Researcher: One target arginine meets side chains from CDR1, CDR3 and the framework of this nanobody. The target is an ABM domain-containing protein from an unclassified Synechococcus.

Target sequence: MQASSLNEQQILVIASMKIKFAEQERSDFYRVTNTLIQKTIMIENPIQYTCCENINDPTDFTWNETWPSKSALDKHFSSDHVQEWLRWVQPSLIEPIKAIFVETTKTTAL

Starting nanobody: QVQLQESGGGLVQAGGSLRLSCAASGSTISGKQAGWYRQAPGKQREFVAISLLGLEIYAGSVKGRFTISRDNAKNTVYLQMNSLEPEDTAVYYCNVYKDGEDYWGQGTQVTVSA

What does the site look like?

Modeller: That arginine is R87, on a mostly helical surface. The target's D80, E84 and W88 lie nearby, and its R31, V32 and T35 face CDR2. Numbering runs sequentially along each chain, not by an antibody scheme. All structures and binding changes here are computed, and none is confirmed by measurement.

Researcher: What is your best estimate for the first trial, K32->H/L55->W/N95->Y?

Modeller: It greatly weakens binding, by this estimate. The binder's K32 forms a salt bridge with target D80, L55 rests on R31, V32 and T35, and framework-adjacent N95 hydrogen-bonds to R87. The variant has no reliable pose, and no single edit can be blamed. The start remains the working design.

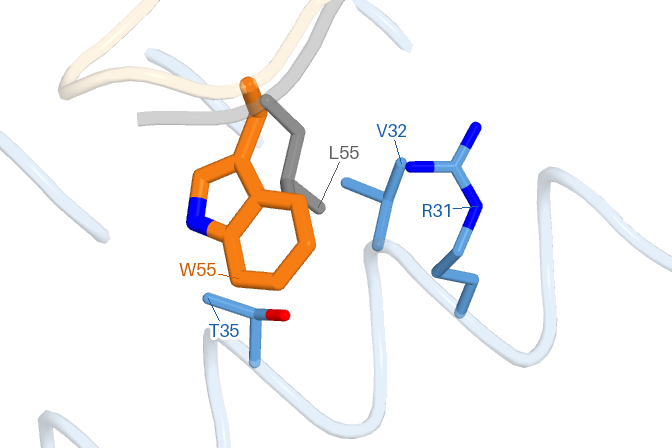
L55->W is overlaid on the earlier pose by target R31, V32 and T35, with the old side chain gray, the new orange and the target blue. Throughout, dashed lines are the polar contacts of just the one model drawn; some don't hold up in repeat predictions, and the text doesn't count them.

Researcher: Which way does L52->Y move binding?

Modeller: Sharply downward, in the prediction. In CDR2, L52 sits against the target's V32, E84 and W88. With tyrosine the complex cannot be placed confidently, perhaps because the ring is too bulky for that space.

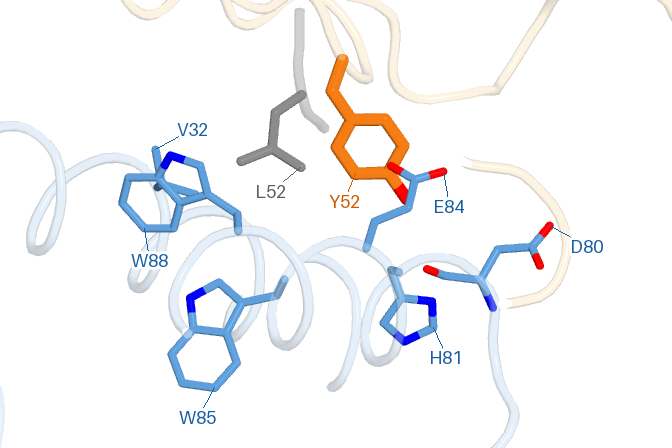
L52->Y is overlaid on the earlier pose among target V32, H81, E84, W85 and W88.

Researcher: Does Y97->L, in CDR3, hold onto the target as well as before?

Modeller: No, it is predicted to hold far less well. Y97 lies against target E84 and R87, whereas leucine yields no dependable pose. A flat aromatic face may cover those long side chains better than a branched one can.

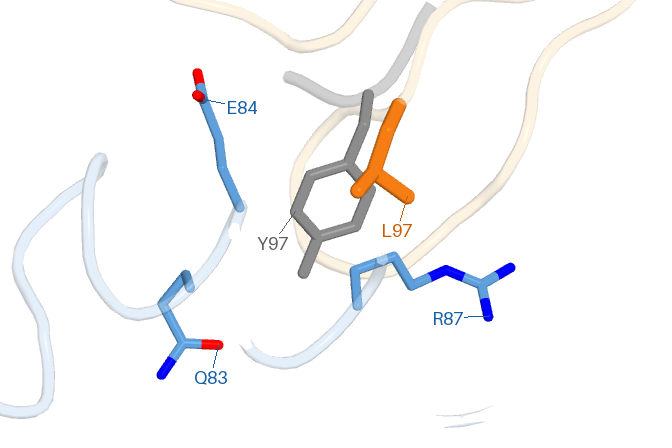
Y97->L is shown beside target Q83, E84 and R87.

Researcher: After Q33->H, in CDR1, is binding more or less avid?

Modeller: Less avid, the model suggests. Q33 touches and hydrogen-bonds to both E84 and R87 on the target. Histidine stays with E84 but loses R87, which probably outweighs a new contact between binder I57 and target W88.

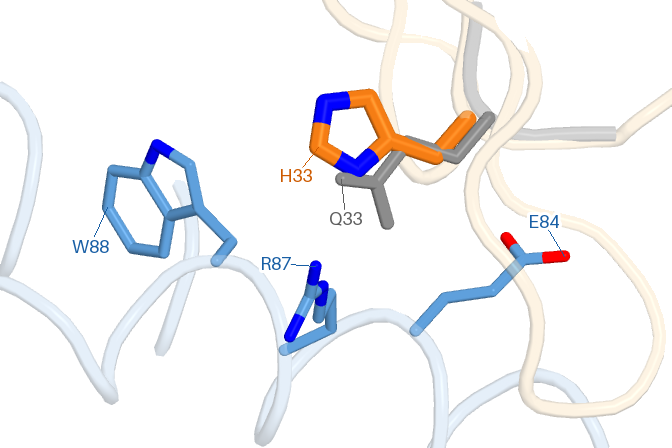
Q33->H is shown with target E84, R87 and W88.

Researcher: Should I50->L be avoided?

Modeller: No, it boosts predicted binding. I50, in CDR2, only grazes target R87 and W88. Leucine settles against W88, as does the binder's I57. Moving the branch point outward seems to improve the nonpolar fit around the tryptophan. This becomes the working design.

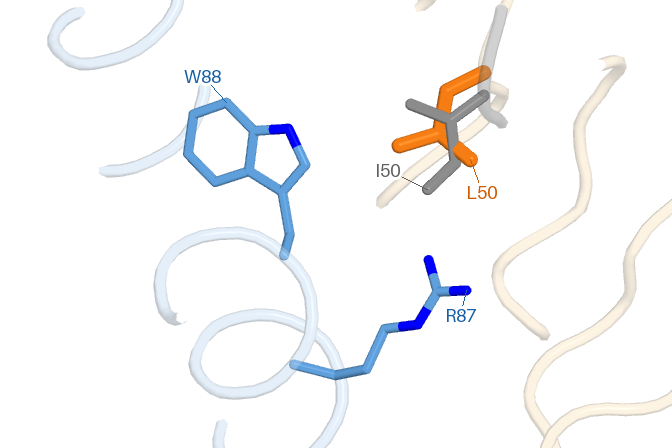
I50->L is shown near target R87 and W88.

Researcher: How would you estimate the effect of K32->R/L52->F/D102->Q?

Modeller: As a large loss of binding. The original residues provide the D80 salt bridge, the packing between target V32 and W88, and a salt bridge from CDR3 to R87. No trustworthy pose emerges. Phenylalanine at 52 recalls the tyrosine result, but glutamine also removes a charge, so the cause stays open.

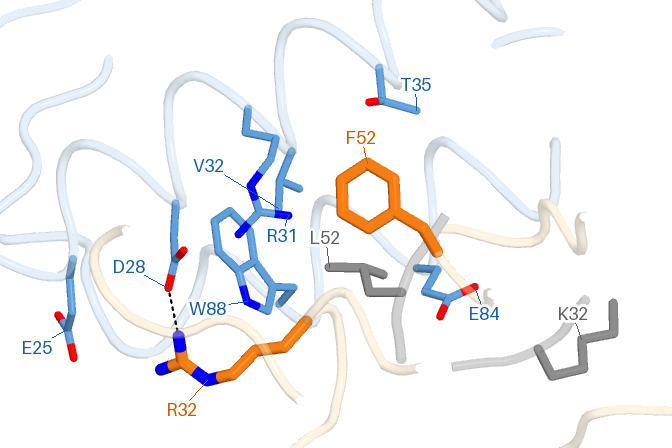
L52->F and K32->R are shown with target residues including R31, V32, E84 and W88.

Researcher: In which direction does L55->E take it?

Modeller: Neither, as modelled. Glutamate keeps leucine's contacts with target R31 and V32, adds a salt bridge to R31, and touches and hydrogen-bonds to T35. The cost of taking a charge out of water may cancel those gains. The working design keeps L55.

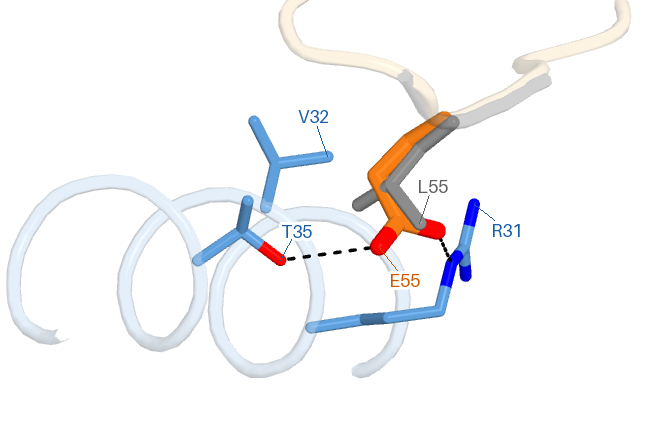
L55->E is shown against target R31, V32 and T35.

Researcher: Does D102->E hold on as well as the working design?

Modeller: No, its predicted hold is weaker. Glutamate retains the salt bridge to target R87 and also leans on that residue, while binder Q33 gains contact with E84. The contacts don't explain the drop, though a longer, more flexible chain may cost more to fix in place.

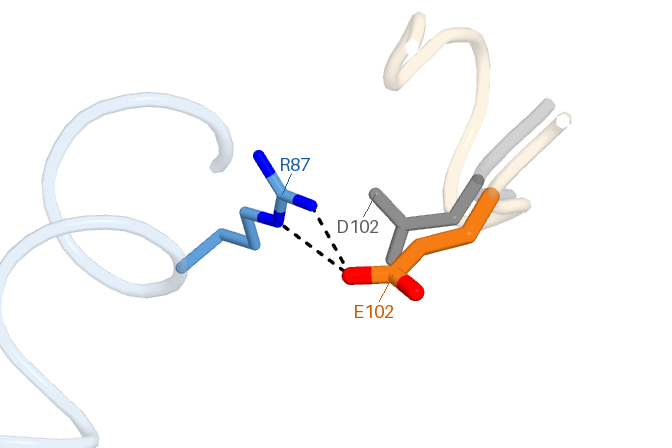
D102->E is shown next to target R87.

Researcher: More or less avid after L55->Y?

Modeller: Much less, by prediction. Leucine lies on target R31 and V32, and tyrosine gives no credible pose. Since glutamate is tolerated here, the ring's bulk is a likelier problem than its polar hydroxyl.

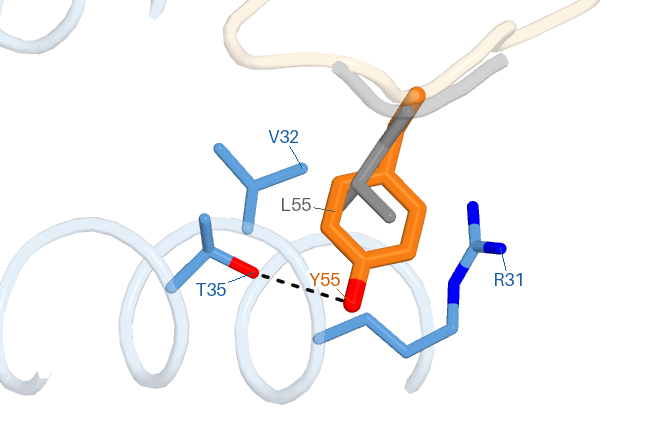
L55->Y is shown by target R31, V32 and T35.

Researcher: Is E56->G/N95->V/Y97->R one to avoid?

Modeller: Yes, computed binding falls steeply, leaving the pose uncertain. Beforehand, E56's backbone hydrogen-bonds to target R31, N95 hydrogen-bonds to R87, and Y97 covers E84 and R87. Glycine could loosen CDR2, valine has no polar group, and arginine could repel R87. This trial cannot separate those effects.

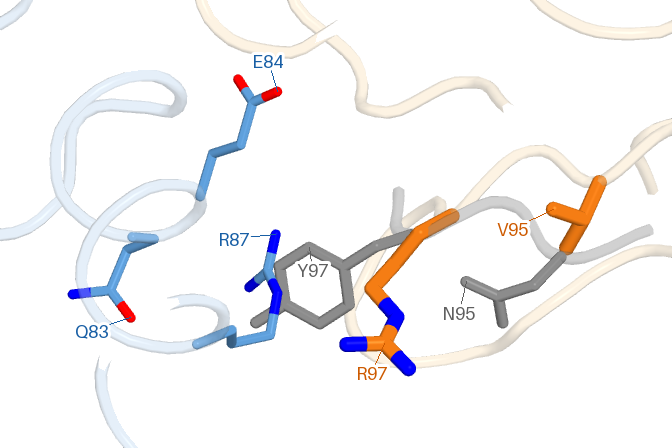
Y97->R and N95->V are shown with target Q83, E84 and R87.

Researcher: Would you expect Q33->M to strengthen, weaken or preserve binding?

Modeller: Strengthen it, by this estimate. Glutamine's side-chain hydrogen bonds to target E84 and R87 go, but the backbone bond to E84 stays, and methionine nestles against E84, R87 and W88. Flexible nonpolar packing seems worth more here than those polar links. M33 joins the working design.

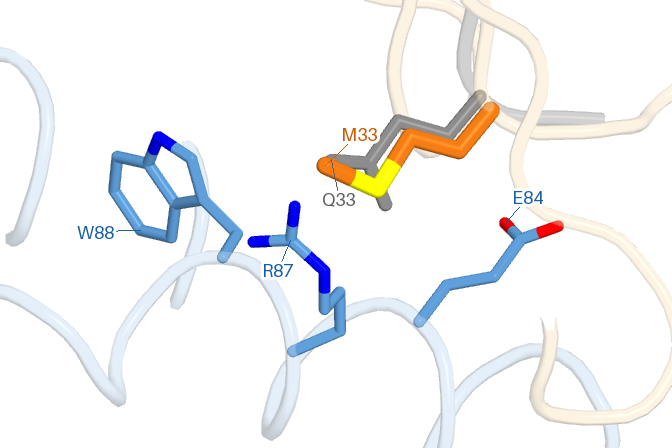
Q33->M is shown among target E84, R87 and W88.

Researcher: Which way does binding go with L52->V/L55->E/Y97->F?

Modeller: Upward, in the prediction. V52 keeps target V32 and W88 but releases E84. E55 forms the R31 salt bridge and T35 hydrogen bond, and F97 adds Q83 to the tyrosine's contacts. Binder L53 gains packing against E84 and W85 and a backbone hydrogen bond to E84, while L50 eases off W88. The smaller valine may let CDR2 reseat, but the gain belongs to the set, and E55 alone is neutral in its earlier trial. All three edits carry forward.

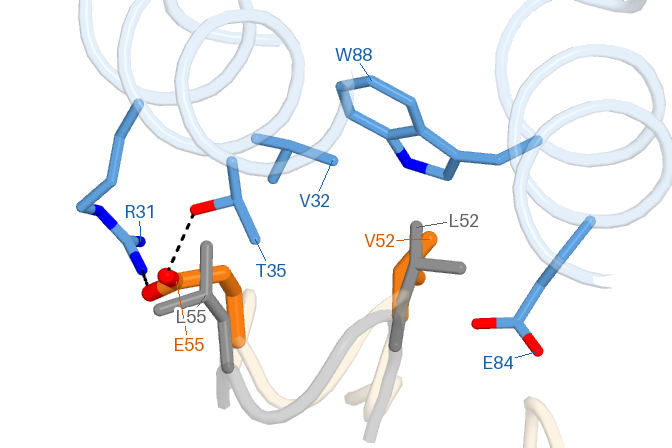
L55->E and L52->V are shown with target R31, V32, T35, E84 and W88.

Researcher: Does M33->R keep the same hold?

Modeller: No, the modelled hold weakens. Arginine keeps target E84 and R87 but loses W88, and it brings a positive charge close to R87. Binder V52 gains E84, yet N95 loses its bond to R87 and framework K63 its salt bridge to D28. Repulsion and poorer packing plausibly both contribute.

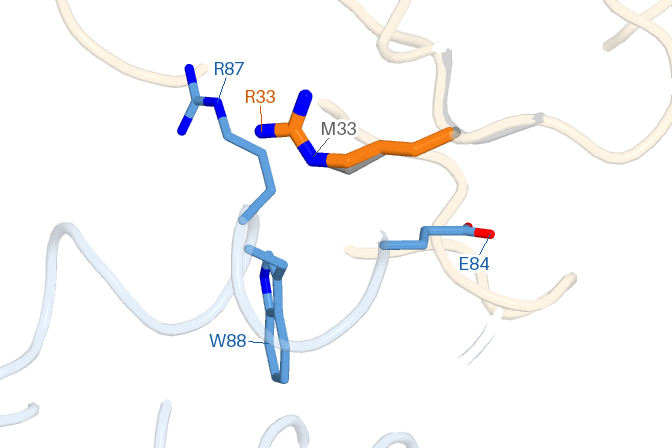
M33->R is shown with target E84, R87 and W88.

Researcher: Is binding more or less avid after K32->R alone?

Modeller: Apparently neither, with predicted binding about unchanged. Either residue pairs with target D80, and the K63 bridge to D28 disappears without evident cost. That hints that the other edits drive the earlier loss involving K32->R, although the background differs. K32 stays.

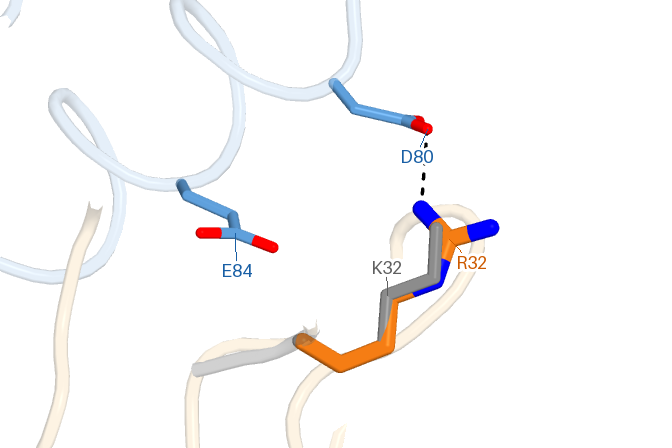
K32->R is shown near target D80 and E84.

Researcher: Should we avoid E55->P?

Modeller: Yes, expected binding drops heavily and no convincing pose remains. Proline cannot reproduce glutamate's polar links to target R31 and T35. However, leucine manages without them, so strain on the CDR2 backbone is the more plausible reason.

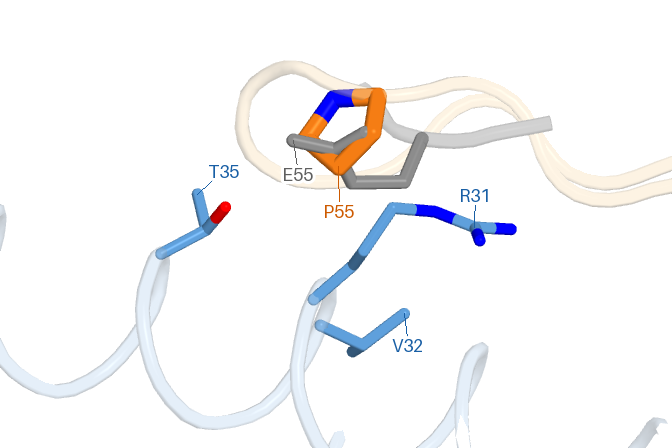
E55->P is shown beside target R31, V32 and T35.

Researcher: What is your estimate for L50->M?

Modeller: It preserves binding, by this estimate. L50 now only brushes target W88, and methionine restores fuller contact. Meanwhile binder L53 loses its packing with E84, and K63 its bridge to D28, so the changes may offset each other. L50 stays.

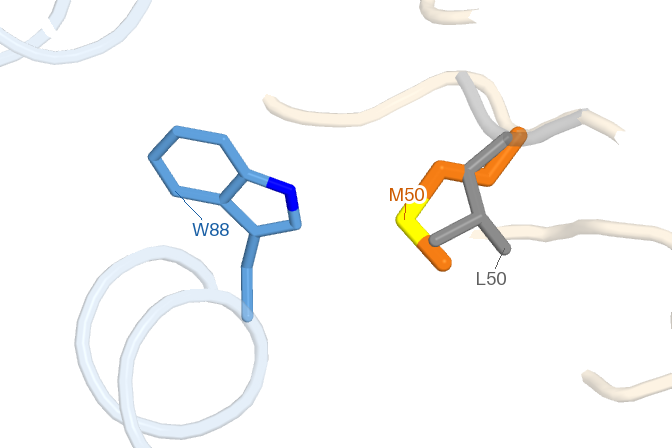
L50->M is shown next to target W88.

Researcher: And the direction for G31->N/I57->N/D102->K?

Modeller: Far downward, as computed, with no secure pose. The binder's G31 scarcely reaches target E84, I57 lies against D28, V32 and W88, and D102 pairs with R87. Making position 57 polar and reversing the charge at 102 both look costly, but neither is tested alone.

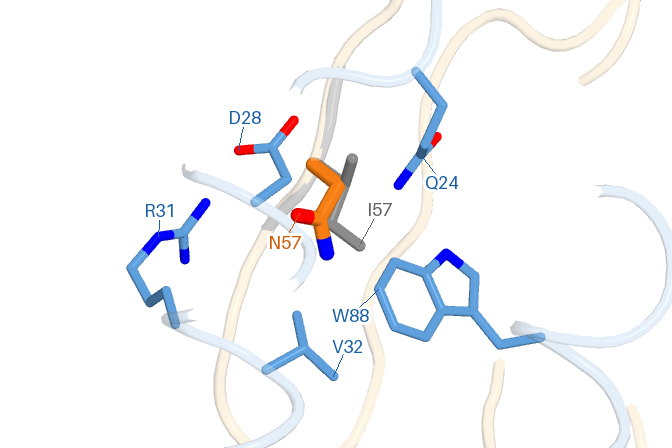
I57->N is overlaid on the earlier pose near target D28, R31, V32 and W88.

Researcher: Which design comes out best overall?

Modeller: The one carrying Q33->M/I50->L/L52->V/L55->E/Y97->F. It has a confidently modelled interface and is predicted to bind far better than the start.

Final nanobody: QVQLQESGGGLVQAGGSLRLSCAASGSTISGKMAGWYRQAPGKQREFVALSVLGEEIYAGSVKGRFTISRDNAKNTVYLQMNSLEPEDTAVYYCNVFKDGEDYWGQGTQVTVSA

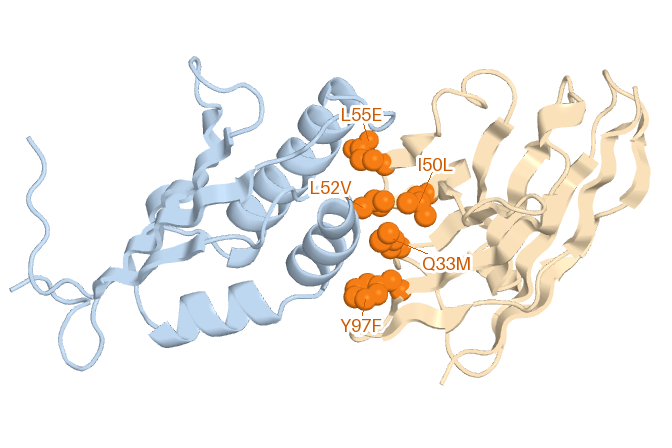
The final complex shows the target in pale blue, the binder in pale orange and the side chains changed from the start as orange spheres.

Researcher: So what does this target want from a binder?

Modeller: The predictions favor nonpolar side chains of modest size around the target's V32 and W88: methionine at binder position 33, leucine or methionine at 50, and valine or leucine at 52. L53 and I57 extend that surface, though neither is varied alone.

At target R87 they favor an aromatic ring at 97 and aspartate over glutamate at 102, with N95 supplying a hydrogen bond. Lysine or arginine at 32 suits target D80, and leucine or glutamate at 55 suits the patch at R31 and T35.

They argue against large rings at 52 and 55, proline at 55, leucine at 97, and histidine or arginine at 33. Extra polar contacts alone do not guarantee better predicted binding, and close fit appears to matter at least as much.